How does a small protein grip a surface where greasy side chains lie among charged ones? Nonpolar groups gain from being buried, while charges give up their water at a cost unless they find a partner. This site on an actinomycete flavin reductase like domain-containing protein poses that problem to an 85-residue minibinder.

Target: MIDGRLFRDVLSQYPSGVTIVTTRDGNGVPRGFTASAFCAVSLDPPLVCVCLARSARCHPAFAGTDTFVVNFLRPEHVDLASVFAGRDVDKFAHGGFAGDGASAVAVDNALAVLVCSVHARFEAGDHTMLIGAVRSVDSSPGEPLVFHGRRFRRLTELEC

Starting binder, the first parent sequence: SDPARILIESVISAAERYAERHGLDFDAAEMRELARRNRERIREQLLGQPFAGLDFSELAGLDDDEYDERKYRILLRAFAAAGLI

Here is the predicted structure of the unmutated complex.
């Protein structure tokens, strides 16, 4: 039996990028969460995966949606990532997103934007694995926001 | 855009809920005023705190009291590190 604090500590040693995953619920209201549990799944067809806790307040929106957007973040987005990691209201009220009431919700100046249709959903313990078929991508050069050791970090070149 | 203001207010609001629920001494109006006057310092301290015991998937799954408690502790550590309490 593995202690939960030990498990989280060990997992925190695996560095990741940081994403914000967005959708619109059945009433067209934007919903989203910060995720580090992202991976590429398949090239043909092009599939990705994100994991979302079943107890999360936004989970019903993602359980019922046909589409979602994965936004790869830059260091300039660190405050936004912290907001979307929480639960508090009006995550979208401050601006910083593109899209009108009917279109996909994307983070302004994201490192990359992956617009996905839902390919499959799987329950895996206390999380839902959302498998997305990538329909379009947009990206631009720059530095990723990194998460490691429970801290947001920048990426830099190795110096020798 | 002002995500820093939203972040700070969300942490204070969560801390206020926790303190009220548990009968703890917490002057939310004073904390908001201190944060307003010291916004960048508080922002830096909040972002410099490790996510104590959490990753993003765990945070999304906490019950309301656990969530509020984590924010309460983070707030107190950040304000103390900023020299405000």
């Amino acid at each position: 039996m593995i202690d939960g604090r030990l498990f989280r500590d060990v997992l925190s040693q695996y560095p990741s990028g940081v994403t914000i995953v967005t959708t619109r619920d059945g009433n067209g209201v934007p919903r989203g969460f910060t995720a580090s549990a992202f991976c590429a799944v398949s090239l043909d067809p092009p599939l990705v995966c994100v994991c979302l806790a079943r107890s999360a307040r936004c989970h019903p929106a993602f359980a019922g949606t046909d589409t979602f957007v994965v936004n790869f973040l830059r260091p300039e987005h660190v405050d936004l990532a912290s907001v979307f990691a929480g639960r508090d209201v009006d995550k979208f009220a401050h601006g910083g997103f593109a899209g009108d009431g009917a279109s996909a919700v994307a983070v302004d100046n994201a490192l990359a934007v992956l617009v996905c249709s839902v390919h499959a959903r799987f329950e895996a313990g206390d999380h839902t694995m959302l498998i997305g078929a990538v329909r379009s991508v947009d990206s631009s050069p720059g530095e990723p926001l990194v998460f490691h050791g429970r801290r947001f970090r920048r990426l830099t070149e190795l110096e020798c | 855009s002002d995500p820093a203001r939203i972040l700070i207010e969300s942490v204070i609001s969560a801390a206020e809920r926790y303190a009220e629920r548990h009968g703890l001494d917490f002057d939310a109006a004073e904390m908001r005023e201190l944060a307003r006057r010291n916004r960048e310092r508080i922002r830096e301290q909040l972002l410099g705190q490790p996510f104590a015991g959490l990753d993003f998937s765990e945070l999304a799954g906490l019950d309301d009291d656990e969530y509020d408690e984590r924010k309460y502790r983070i707030l107190l550590r950040a304000f103390a590190a900023a020299g405000l309490i």

All structures and binding effects here are computed estimates that only experiments could confirm.

True or false: do Ser1Val, Pro50Gln and Leu62Tyr together make a weaker binder?

Prediction: True, the candidate is expected to be weaker. In the parent sequence, loop residues Ser1 and Pro50 only graze the target, while the Leu62 backbone hydrogen-bonds to target Arg87. The candidate has no reliably placed structure, so its contacts cannot explain the loss.

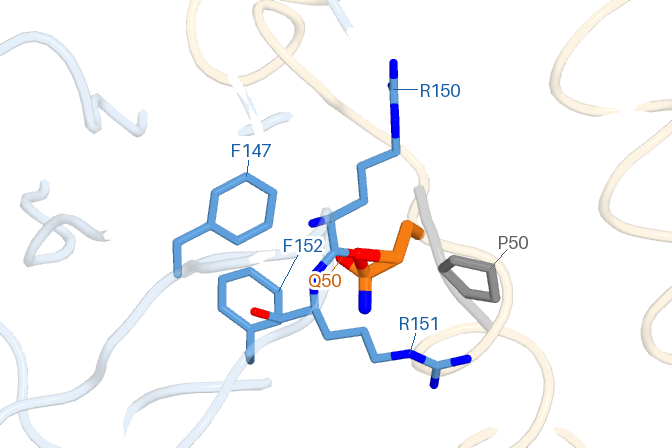
Pro50Gln near target Phe147, Arg150, Arg151 and Phe152, with the old side chain gray, the new one orange and target residues blue. In every panel, a dashed line is a polar contact in that particular model; a bond that most other predictions lack is treated as absent in the text.

Should we expect Phe51Asp to keep, gain or lose binding?

Prediction: It is likely to gain, and it becomes the parent sequence. Binder loop residue Phe51 rests against target Phe147 and Phe152 and bonds through its backbone to target Arg150, whereas aspartate makes no lasting contact. Elsewhere, binder Ser57 and the Ala60 backbone gain hydrogen bonds to target His127 and Arg87, respectively. Releasing the loop may let helix 3 settle better.

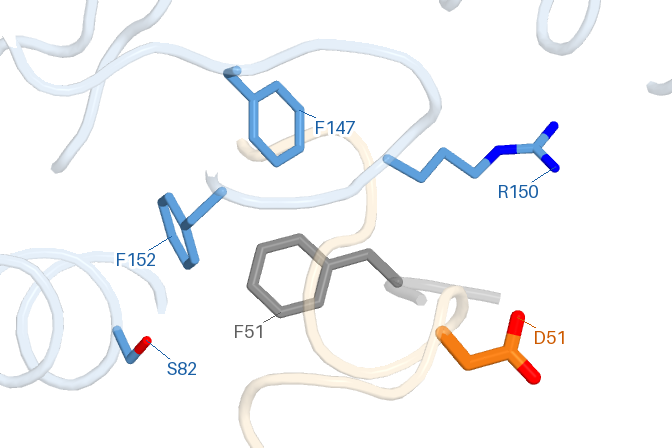
Phe51Asp with target Ser82, Phe147, Arg150 and Phe152.

Is binding preserved with Asp55Ala, Ser57Gln and Leu62Glu?

Prediction: No, computed binding is reduced. In helix 3, the longer Gln57 loses serine's hydrogen bond to target His127. The binder shifts, and its Phe56 leaves target Thr34, Ala35 and Ser36. Binder Glu62 retains the backbone bond to target Arg87, and no single change can be blamed.

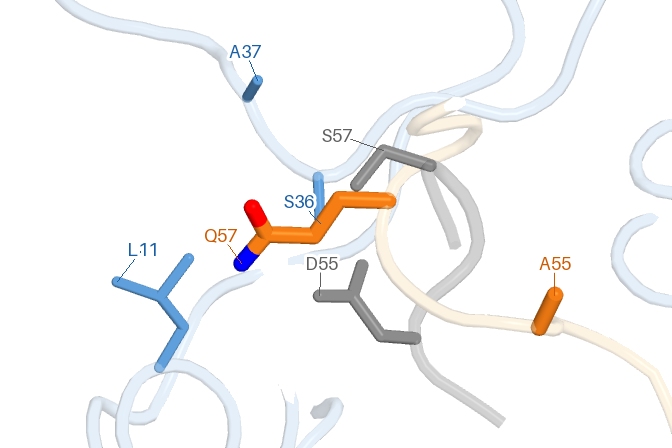
Ser57Gln and Asp55Ala near target Leu11, Ser36 and Ala37, with the old binder laid onto the new pose.

Is Phe56Pro a neutral change as far as binding goes?

Prediction: No, it is predicted to be detrimental. From helix 3, Phe56 reaches target Thr34, Ala35, Ser36, Ala85, Phe147 and Phe152. Of these, proline reaches only Thr34 and Ala85, suggesting that its small ring leaves this largely nonpolar pocket underfilled.

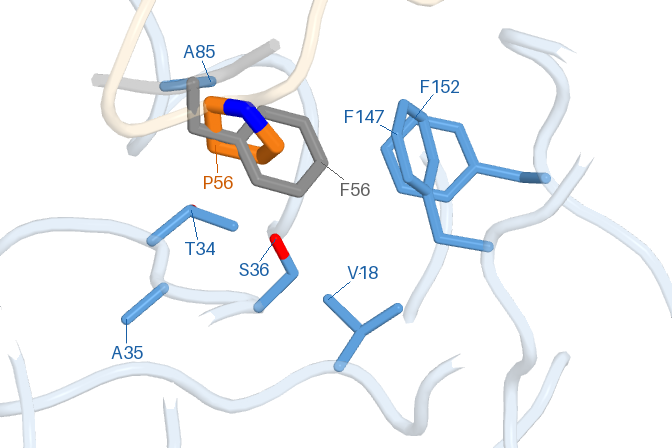
Phe56Pro among target Thr34, Ala85, Phe147 and Phe152.

True or false: do Ser13Asn, Gly48Glu and Ala52Glu weaken binding?

Prediction: False, modelled binding strengthens, and all three enter the parent sequence. In helix 1, Asn13 now brushes target Asp88 and Val89. In helix 2, Glu48 gives up glycine's backbone bond to target Arg151 but stays nearby, while loop residue Glu52 finds no steady partner. Attraction to the target's arginines may help, though the contacts do not clearly explain the gain.

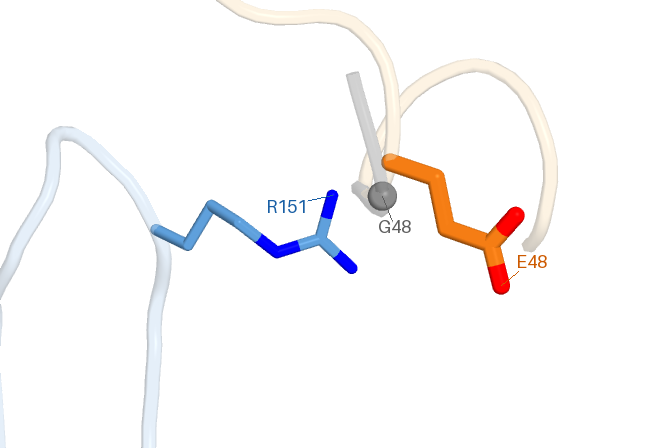
Gly48Glu beside target Arg151.

Would a candidate with Phe56Gln and Glu58Met keep, gain or lose binding?

Prediction: It is likely to lose a great deal. Polar Gln56 meets only target Phe33, abandoning the contacts of the aromatic ring. Binder Met58 lies against target Arg8 and Leu11 but cannot offset the arginine's charge, which now sits near binder Arg70. Both changes could contribute.

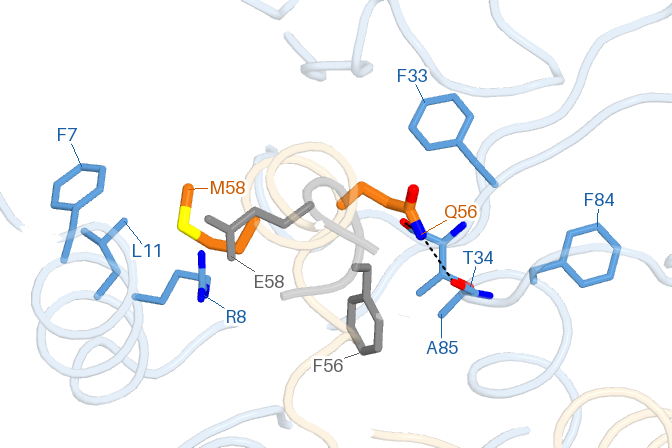
Phe56Gln and Glu58Met with target Arg8, Leu11, Phe33 and Thr34.

Does binding survive intact in the Pro3Ala candidate?

Prediction: No, it is expected to fall. Early in helix 1, Pro3 leans on target Asp79 and Leu80. Alanine loses touch with that leucine, so even this small nonpolar contact appears useful, as may proline's rigidity.

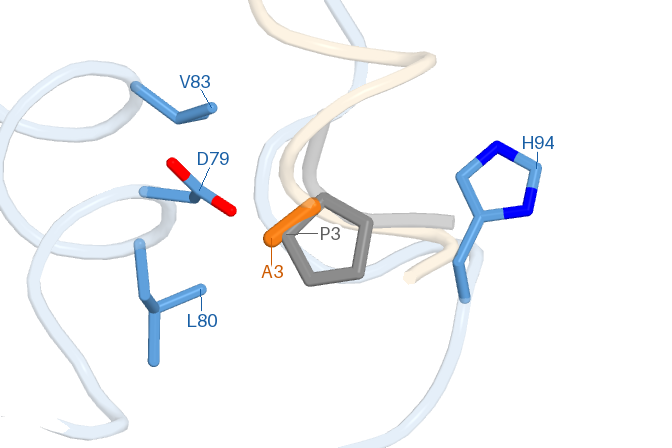
Pro3Ala near target Asp79, Leu80, Val83 and His94.

Are Asn13Asp, Ser57Asn and Ala60Leu neutral in combination?

Prediction: No, they are computed to be severely detrimental. The parent sequence bonds to target His127 through Ser57 and to target Arg87 through the Ala60 backbone. The candidate has no dependable pose, so crowding along helix 3, or repulsion between binder Asp13 and target Asp88, remains conjecture.

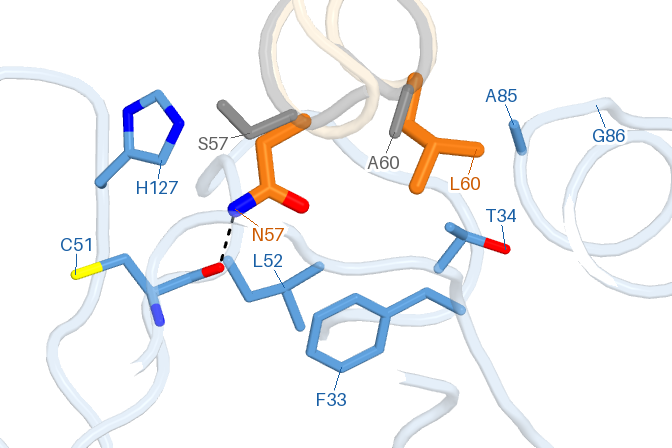
Ala60Leu and Ser57Asn with target Leu52, Ala85, Gly86 and His127.

True or false: does pairing Pro3Ile with Phe56Val give a weaker binder?

Prediction: True, predicted binding weakens. Binder Ile3 keeps proline's contacts with target Asp79 and Leu80, but Val56 reaches only target Thr34. Although the changes are not separated, this suggests that the pocket needs size as well as nonpolar character.

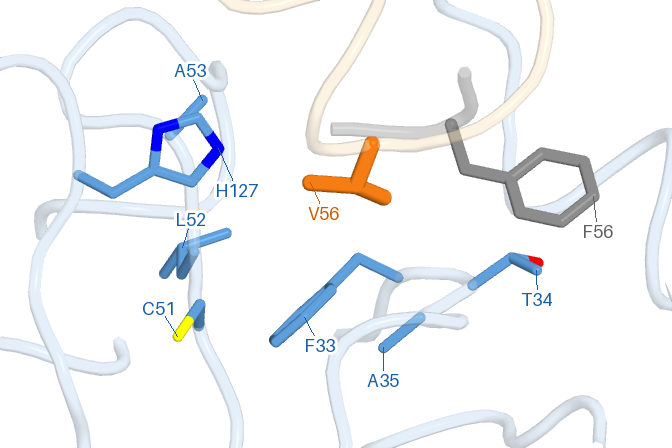
Phe56Val near target Phe33, Thr34 and Ala35.

Is binding kept, gained or lost with Gly53Glu, Leu62Tyr and Tyr67Ser?

Prediction: Much of it is likely to be lost. In the parent sequence, the Gly53 and Leu62 backbones bond to target Arg8 and Arg87, respectively, and Tyr67 in helix 4 covers target Gly86 and Arg87. Serine probably cannot reach as far, but no trustworthy pose emerges to confirm this.

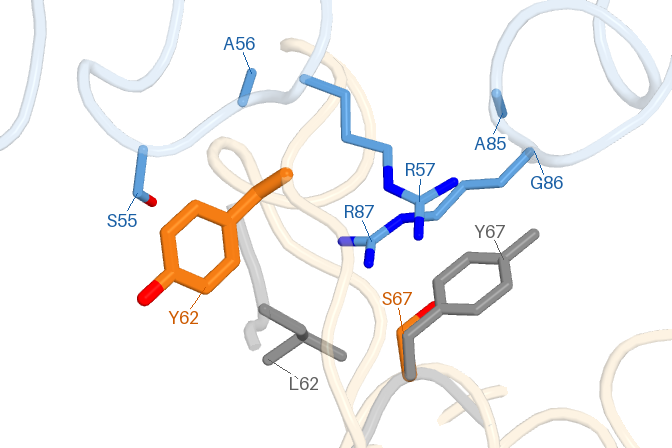
Leu62Tyr and Tyr67Ser laid onto the earlier pose, near target Arg57, Gly86 and Arg87.

Is binding preserved when Phe56Pro is made in the current parent sequence?

Prediction: No, modelled binding is again reduced. This time proline reaches target Thr34, Phe147 and Phe152, but loses target Val18, Ser36 and Ala85. It seems unable to span the pocket as phenylalanine does.

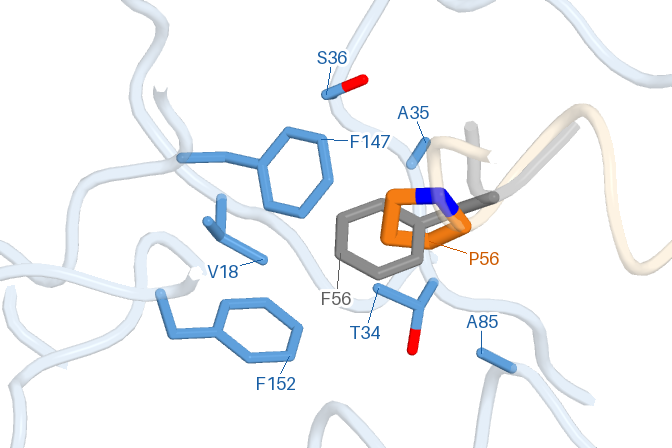
Phe56Pro with target Val18, Thr34, Ser36, Ala85, Phe147 and Phe152.

Is the combination of Arg43Tyr and Leu59Ile neutral for binding?

Prediction: No, it is expected to be very harmful. Arg43 in helix 2 forms a salt bridge with target Asp79, which tyrosine cannot reproduce. Binder Leu59 rests on target Ala85, and isoleucine, branching closer to the backbone, may suit helix 3 less well. With the candidate's placement uncertain, neither explanation is established.

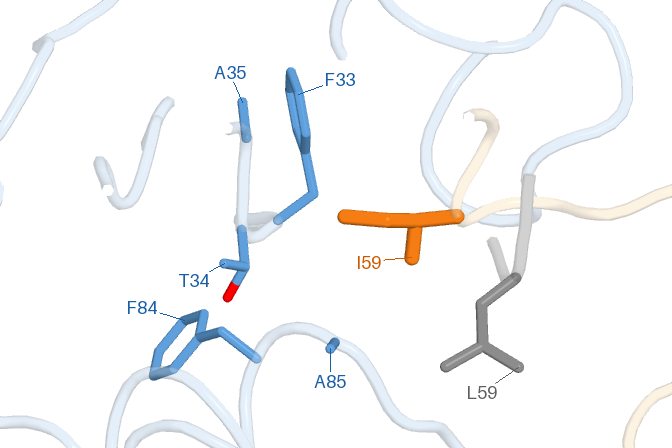
Leu59Ile laid onto the earlier pose, near target Phe33, Phe84 and Ala85.

True or false: do Pro3Ser, Ala4Asn and Glu48Trp make binding weaker?

Prediction: True, it is computed to be far weaker. Binder Trp48 settles against target Arg151, but Ser3 loses proline's hold on target Leu80, and Asn4 merely skims target Asp79. Helix 1 gains polar contacts while losing nonpolar ones with target Val89, possibly a poor exchange.

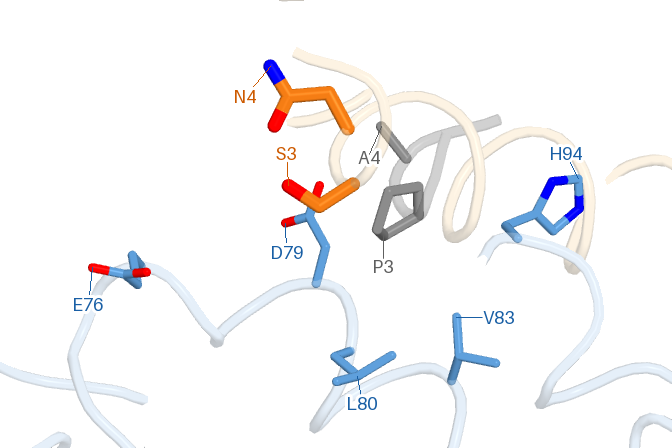
Pro3Ser and Ala4Asn with target Glu76, Asp79 and Leu80.

Should Leu62Tyr alone keep, gain or lose binding?

Prediction: It is likely to lose heavily. The binder loop's backbone bond to target Arg87 disappears, the pose shifts, and binder Phe56 parts from target Ala85. The bulky ring probably disturbs the loop, illustrating how a side chain can matter even where the backbone makes the contact.

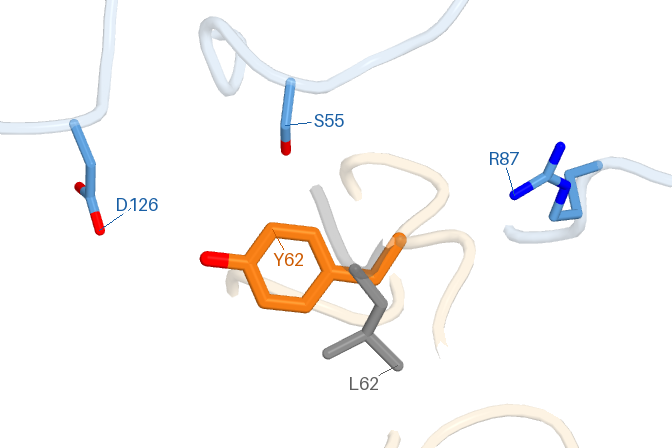
Leu62Tyr near target Ser55, Arg87 and Asp126.

Is binding preserved with Glu9Ser, Ser57Asp and Ala60Glu?

Prediction: Yes, predicted binding is essentially preserved, and the parent sequence stays as it is. Binder position 9 has no steady contact either way. Asp57 takes over serine's hydrogen bond to target His127, while Glu60 keeps the backbone bond to target Arg87 and adds contact with target Ala56.

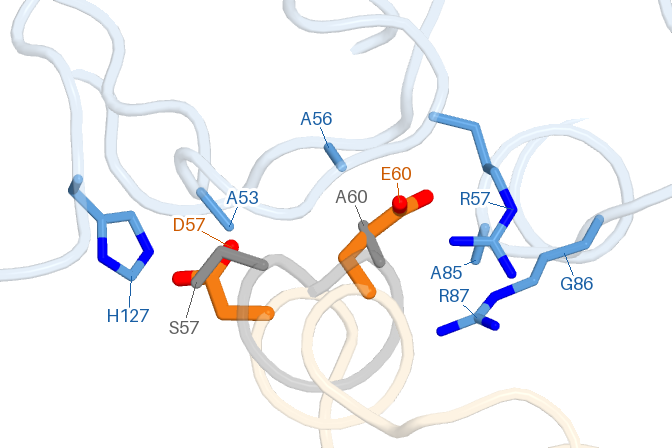
Ala60Glu and Ser57Asp with target Ala56, Arg57, Arg87 and His127.

Is Ala60Glu by itself a neutral change?

Prediction: No, it is expected to be beneficial, and it joins the parent sequence. From helix 3, glutamate extends along target Ala56, Arg57 and Arg87 and hydrogen-bonds to the Arg57 backbone. Its length and charge plausibly suit these arginine-bearing loops. Binder Asp55 also replaces Ser57 as the partner of target His127. The other changes in the previous candidate apparently mask the benefit.

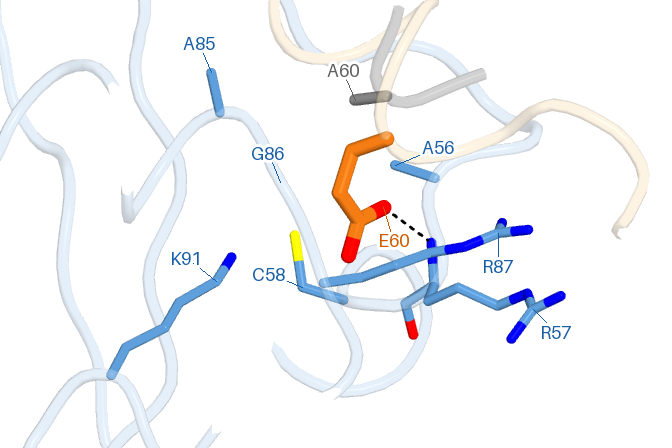
Ala60Glu among target Ala56, Arg57, Gly86 and Arg87.

True or false: do Ile6Leu and Leu7Phe yield a weaker binder?

Prediction: False, it is modelled as stronger, and both changes are carried forward. In helix 1, Leu6 keeps target Val89 and His94 but lets go of Val83, while Phe7 rests on target Ser82 as leucine does. Binder Ala4 and Glu9 gain contacts with target Asp79 and Val89, respectively, so the pair may seat the helix better.

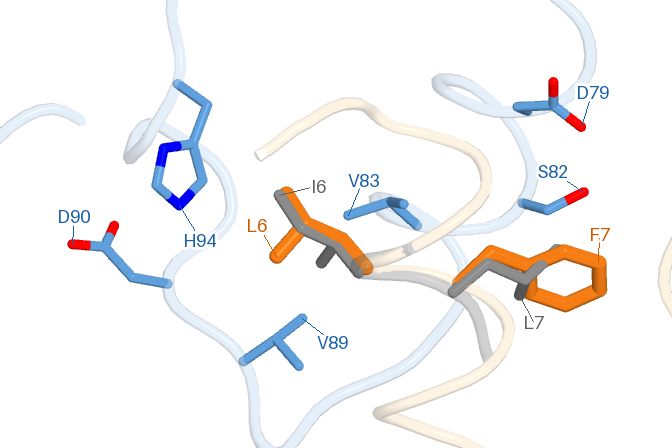
Ile6Leu and Leu7Phe with target Ser82, Val83, Val89 and His94.

Would you expect Gly61Tyr to keep, gain or lose binding?

Prediction: A large loss is likely. Gly61 in helix 3 lightly touches target Ser55 and Ala56. Tyrosine instead engages target Asp126 and His127, but binder Asp55 loses its bond to that histidine, and binder Ser57 leaves target Leu52 and Ala53. The ring seems to make its contacts at its neighbours' expense.

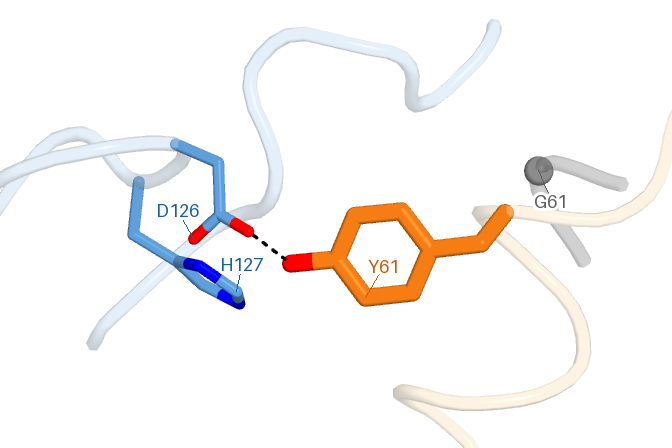
Gly61Tyr beside target Asp126 and His127, with the old binder laid onto the new pose.

The best design carries Ile6Leu, Leu7Phe, Ser13Asn, Gly48Glu, Phe51Asp, Ala52Glu and Ala60Glu. It is predicted to bind far better than the starting binder, with a confidently modelled interface.

Final binder: SDPARLFIESVINAAERYAERHGLDFDAAEMRELARRNRERIREQLLEQPDEGLDFSELEGLDDDEYDERKYRILLRAFAAAGLI

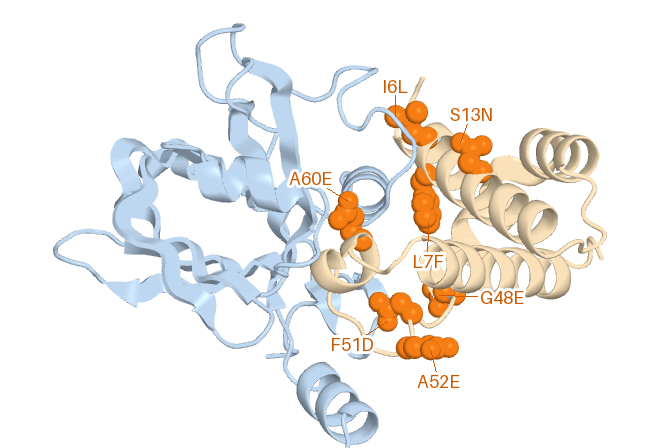
The final complex, with the target pale blue, the binder pale orange and side chains that differ from the start as orange spheres.

What does this target want from a binder? The predictions favor a large aromatic side chain at binder position 56, where phenylalanine spans the pocket lined by target Thr34, Ala85, Phe147 and Phe152. Along helix 1, they favor Pro3 and the nonpolar pair Leu6 and Phe7. At loop position 51, aspartate is preferred to phenylalanine despite making no steady contact.

Around the pocket, they favor complementary charges, most directly binder Glu60 beside target Arg57. The final model also pairs binder Glu48 with target Arg151, Glu58 with target Arg8, Asp64 with target Arg57 and Arg87, Arg17 with target Asp88, and Arg43 with target Asp79, although none of these is tested alone. The predictions advise against shrinking binder Phe56, trimming Pro3 to alanine, or placing tyrosine at positions 61 and 62, where glycine and leucine appear to let the binder lie close to the target.